Engineer: The target is AP-1 complex subunit sigma-1: MTQLKYLLLVSRQGKIRLKKWYTAMSAGEKAKIVKDLTPTILARKPKMCNIIEYNDHKVVYKRYASLYFIVGMTPDVDNELLTLEIIHRFVETMDTYFGNVCELDIIFNFSKVYDILNEMIMCDGSIAESSRKEVLHHVTVMDTMESNDNLERVLS

The starting design is a 90-residue minibinder: SVEEKKERFLRKLEEVDKRADKVKPNDKKAILDLRLEILNALEDDFPDIYRRVVAILKARGIYSKEELTRDALKRFIREVGAIFEAALSQ

Where do they meet?

Analyst: The complexes are computed models, so every structure and binding outcome here is predicted rather than measured. The binder's second and third helices cover a hydrophobic patch formed by the target's helical residues L104, I107 and F108. The second helix also meets target K15 and R17, while the loop after the third reaches target D105 and the backbone from F98 to N100. Each design is made from the best so far, the incumbent.

Engineer: Does the D48E variant lose affinity for the target?

Analyst: No, predicted affinity is about the same. Binder position 48, in the third helix, makes no lasting contact with the target as either aspartate or glutamate. The starting design remains the incumbent.

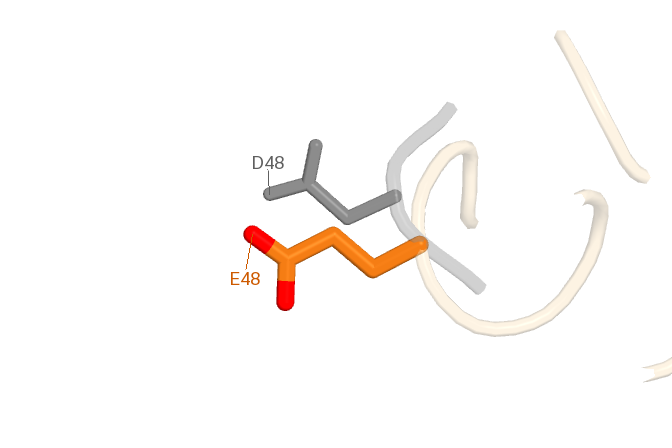
D48E, with the old side chain gray and the new one orange; target residues, otherwise blue, are too distant to appear. Only one of the repeated predictions is pictured each time, with dashes for its possible hydrogen bonds; the description keeps to bonds found in a majority of the models.

Engineer: Is binding lost with L36A?

Analyst: Yes, predicted binding declines sharply. L36, in the binder's second helix, rests against target E103 and L104, and with alanine the binder cannot be placed reliably. A methyl group is probably too small to fill that space.

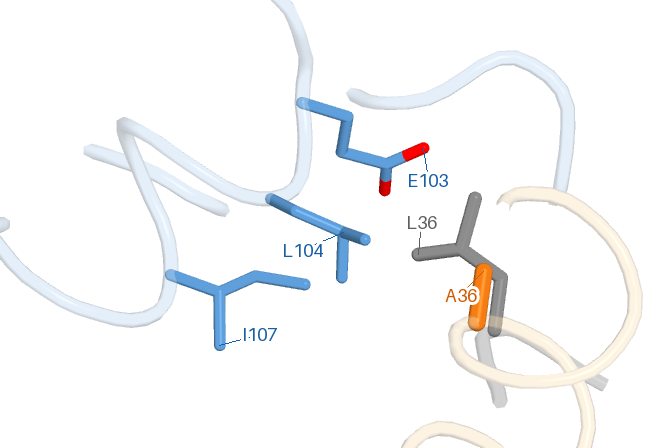
L36A beside target E103, L104 and I107.

Engineer: Does D44A improve binding, or is it a liability?

Analyst: It's a predicted liability. D44, in the binder's second helix, forms a salt bridge with target K15, which alanine only grazes. Losing the charge pair is the likely cost.

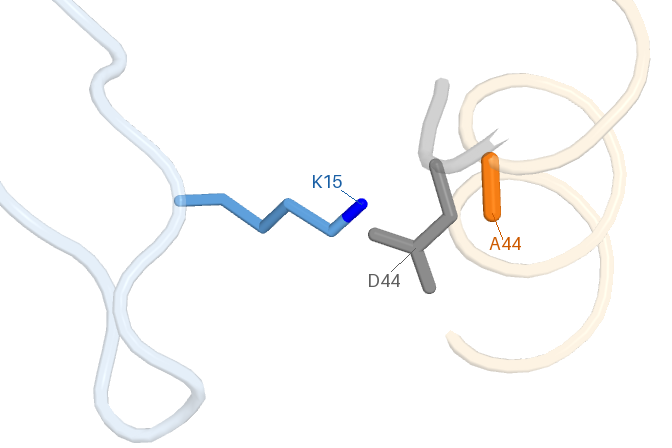
D44A beside target K15.

Engineer: Can you tell me whether E43V with K58L improves affinity?

Analyst: No, modelled affinity drops steeply. Binder E43, in the second helix, forms a salt bridge with target R17. Binder K58, in the third, lies against target F108 and hydrogen-bonds to its backbone and to N109. Neither replacement can make those polar bonds, and no dependable complex emerges, though this design alone cannot divide the blame.

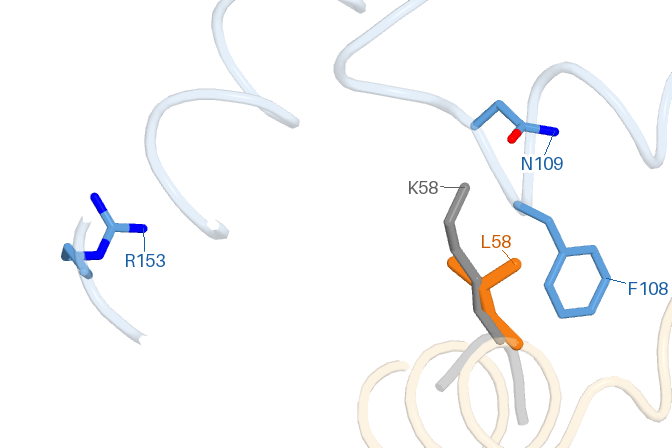
K58L, from the paired design, near target F108, N109 and R153.

Engineer: Good or bad for binding: K58L alone?

Analyst: Bad, the models say. Leucine keeps the contact with target F108 but gives up both hydrogen bonds, suggesting that lysine's amino group matters. The loss is smaller than for the pair, so E43V probably adds harm there.

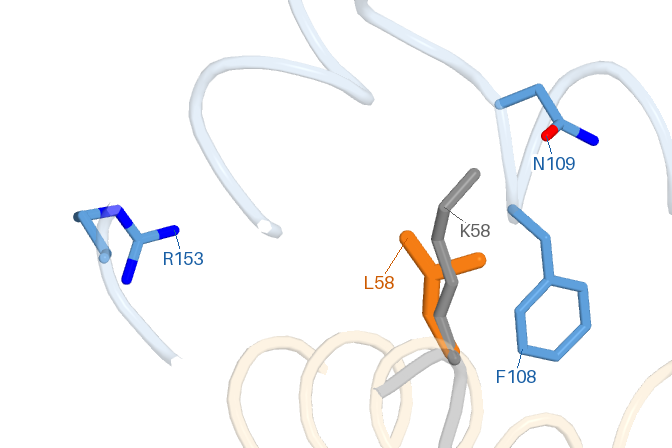
K58L alone, near target F108, N109 and R153.

Engineer: Does the variant with L32F and N40R lose affinity?

Analyst: Yes, much of the predicted affinity is lost. In the binder's second helix, L32 touches target L104, while N40 lies against target K15 and hydrogen-bonds to R17. The new design has no trustworthy placement. Arginine may be repelled by those two basic residues, but the bulkier phenylalanine could also contribute.

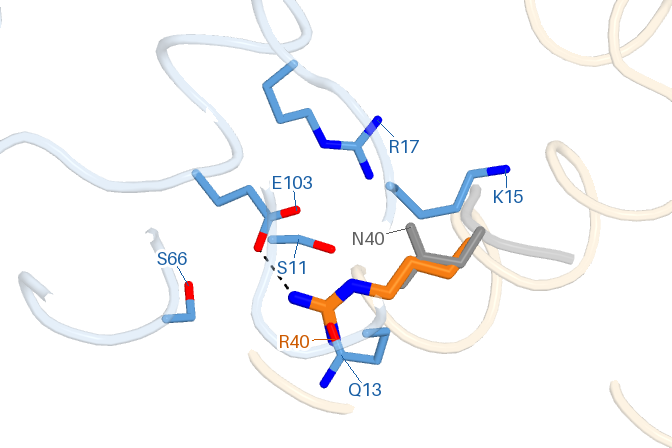
N40R among target residues including Q13, K15, R17 and E103.

Engineer: Is binding lost with V54Q?

Analyst: Yes, computed binding declines. V54, in the binder's third helix, nestles against target I107 and F108. With glutamine the binder shifts, and the new side chain merely brushes target N100 and C102. Binder R35, L36 and Y63 all lose target L104. A longer, polar side chain seems ill suited to this hydrophobic patch.

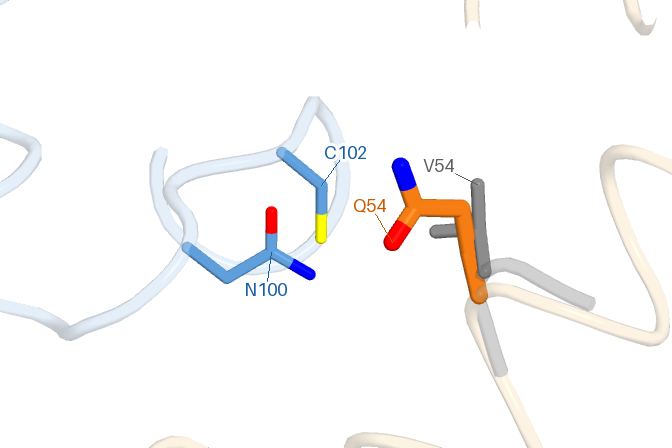
V54Q near target N100 and C102, with the old binder overlaid on the new pose.

Engineer: Does L36Y with S64R improve binding, or is it a liability?

Analyst: It's a liability in the models. Tyrosine keeps leucine's contacts with target E103 and L104, reaches I107 and hydrogen-bonds to the L104 backbone. However, binder R35 and Y63 lose target L104, and Y63 loses its hydrogen bond to target D105. Binder loop position 64 has no stable contact either way, so crowding by tyrosine is plausible, though its effect isn't isolated.

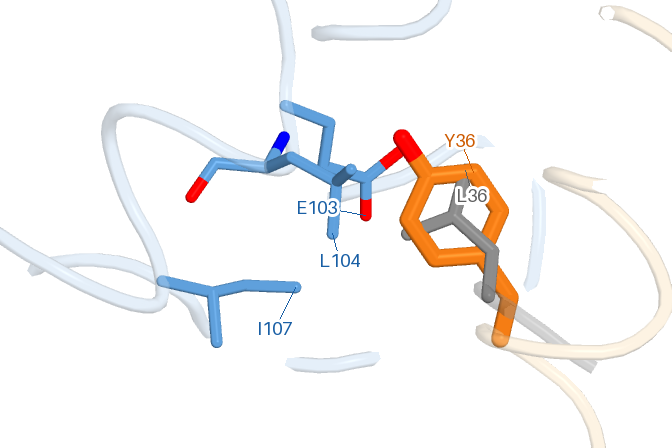
L36Y beside target E103, L104 and I107.

Engineer: Can you tell me whether L39W improves affinity?

Analyst: No, expected affinity drops. Like leucine, tryptophan at this second-helix position contacts target I107 and F108. Binder E43 gains a salt bridge with target K15, but binder R35 and L36 lose target L104, and binder V54 loses target I107. The large ring appears to disturb its neighbours' packing.

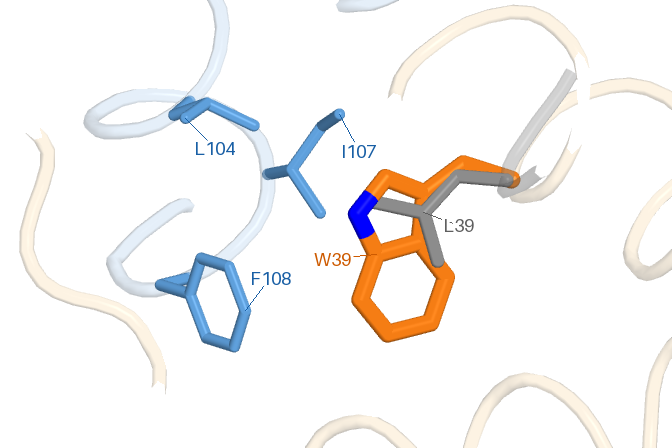
L39W beside target L104, I107 and F108.

Engineer: Good or bad for binding: E43Q with K58N?

Analyst: Bad, by prediction. Glutamine replaces the salt bridge to target R17 with a hydrogen bond. Asparagine still bonds to the backbone of target F108, but no longer packs against that residue or bonds to N109. Polarity alone seems a poor replacement for charge and reach, although the two effects aren't separated.

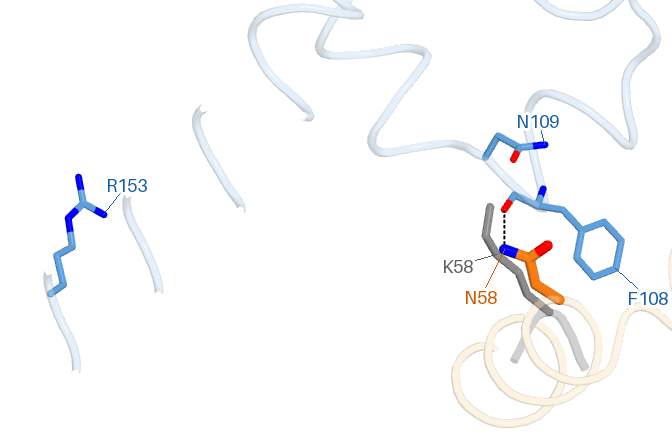
K58N near target F108, N109 and R153.

Engineer: Does the variant with L57F and S64N lose affinity?

Analyst: Yes, it loses predicted affinity. Binder position 57, in the third helix, touches target F108 as either residue, and position 64 still has no regular partner. Binder K58, however, loses both its packing and its backbone hydrogen bond with F108. The added ring may be getting in its way.

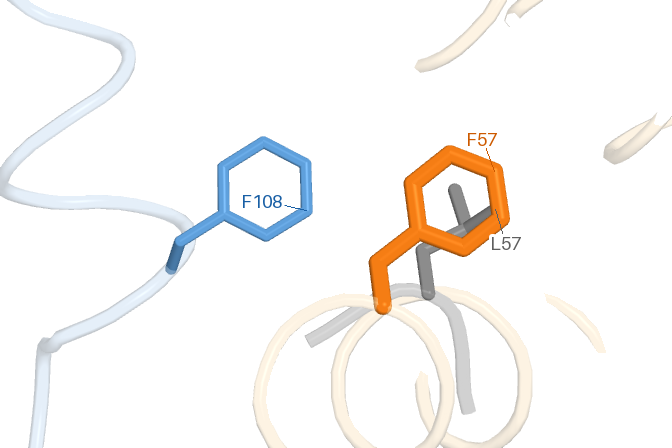
L57F beside target F108.

Engineer: Is binding lost with L32E?

Analyst: No, the prediction is a gain. Leucine touches only target L104, whereas glutamate lies against both C102 and L104. Elsewhere, F76 in the binder's fourth helix now meets target F108, while binder K65 loses its hydrogen bond to the target's F98 backbone. Glutamate forms no salt bridge, so the benefit may come from packing by its methylene groups and a small resettling of the interface. This design becomes the incumbent.

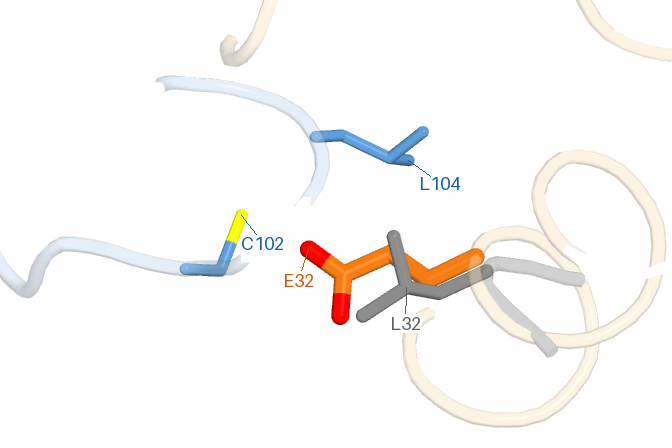
L32E beside target C102 and L104.

Engineer: On that background, does N40I with K65G improve binding, or is it a liability?

Analyst: It's a severe predicted liability. Isoleucine touches target Q13 instead of K15 and R17. K65, in the binder's loop, hydrogen-bonds to the backbone of target G99 and N100 and forms a salt bridge with D105, and glycine keeps none of this. Binder K58 also loses its bond to target N109, and binder Y63 loses target L104 and D105. The loop has probably lost an anchor, but either substitution could contribute.

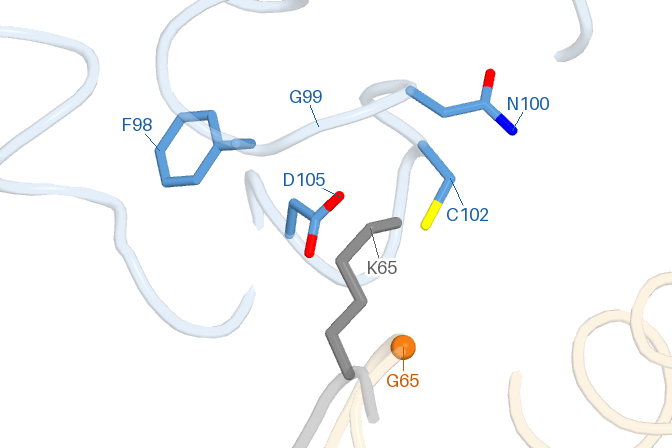
K65G near target F98, G99, N100, C102 and D105.

Engineer: Can you tell me whether R35M with T69N improves affinity?

Analyst: Yes, modelled affinity improves. Binder position 35, in the second helix, contacts target L104 before and after, and binder loop position 69 has no persistent contact in either form. Methionine may suit a leucine neighbour better than charged arginine does, but the contacts don't explain the gain or show which substitution supplies it. Both join L32E in the incumbent.

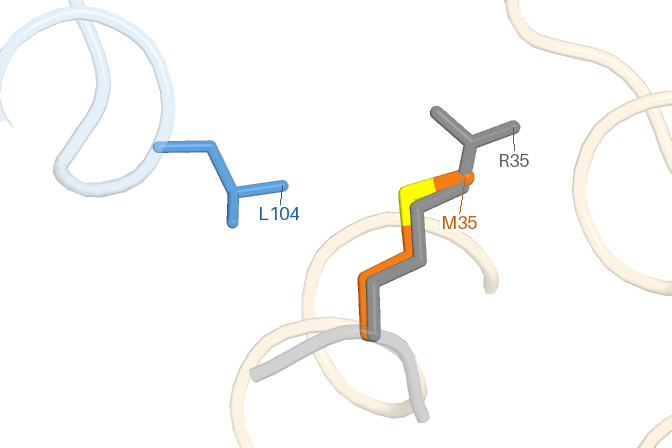
R35M beside target L104.

Engineer: Good or bad for binding: E43Q with K58G?

Analyst: Bad, as modelled. The incumbent's E43 lies against target K15 and pairs with the charge of R17, whereas glutamine hydrogen-bonds to R17 and the target's I16 backbone. Glycine scarcely reaches target F108 and loses both of lysine's hydrogen bonds. Binder E32 also loses target C102, and binder Y50 loses a hydrogen bond to target R17. The new backbone bond apparently cannot make up for all this.

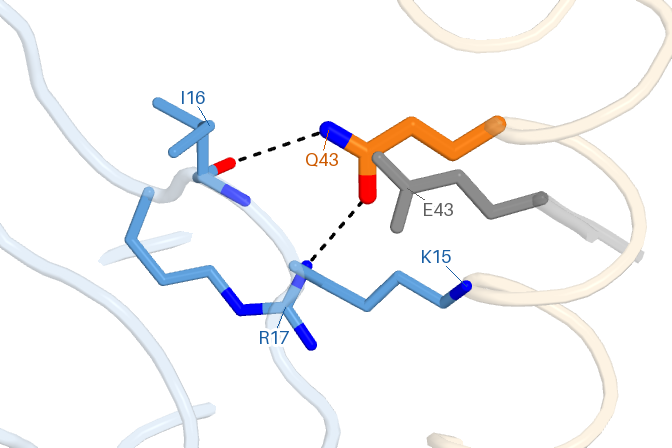
E43Q beside target K15, I16 and R17.

Engineer: Does the variant with L36N and K65L lose affinity?

Analyst: Yes, the predicted loss is large, and no credible bound arrangement remains. Asparagine puts a polar group where binder L36 meets target E103 and L104. Leucine cannot reproduce binder K65's salt bridge to target D105 or its bonds to the G99 and N100 backbone. Either change, or both, could be responsible.

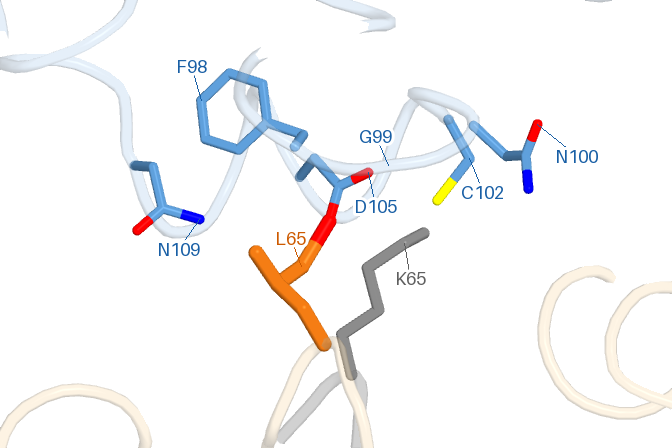
K65L near target residues including F98, G99, N100 and D105.

Engineer: Which design is best overall?

Analyst: The one carrying L32E, R35M and T69N, which is predicted to bind far better than the start and has a confidently modelled interface: SVEEKKERFLRKLEEVDKRADKVKPNDKKAIEDLMLEILNALEDDFPDIYRRVVAILKARGIYSKEELNRDALKRFIREVGAIFEAALSQ

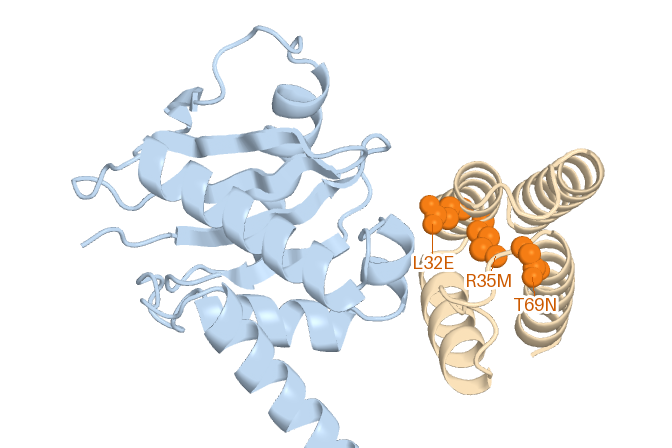
The final complex, with the target pale blue, the binder pale orange and the side chains from L32E, R35M and T69N as orange spheres.

Engineer: What does this target want from a binder?

Analyst: The predictions favor moderately sized hydrophobic side chains over target L104, I107 and F108. Binder L36, L39, V54 and L57 supply them, supported by Y63 and F76. Beside target L104, they prefer glutamate to leucine at binder position 32, and favor methionine at 35, at least together with N69.

Around that patch, they favor complementary charges and hydrogen bonds. The binder's acidic E43 and D44 and polar N40 and Y50 face target K15 and R17. Lysine at binder position 58 reaches the target's F108 backbone and N109, and lysine at 65 reaches target D105 and the G99 and N100 backbone.

They argue against shrinking binder L36, making V54 polar, or stripping the charge from D44 or K58. Paired substitutions suggest similar care with binder N40, E43 and K65. Aromatic rings also look unfavorable at binder position 39 and, less certainly, at 36 and 57, since those designs keep the local contacts while losing others nearby.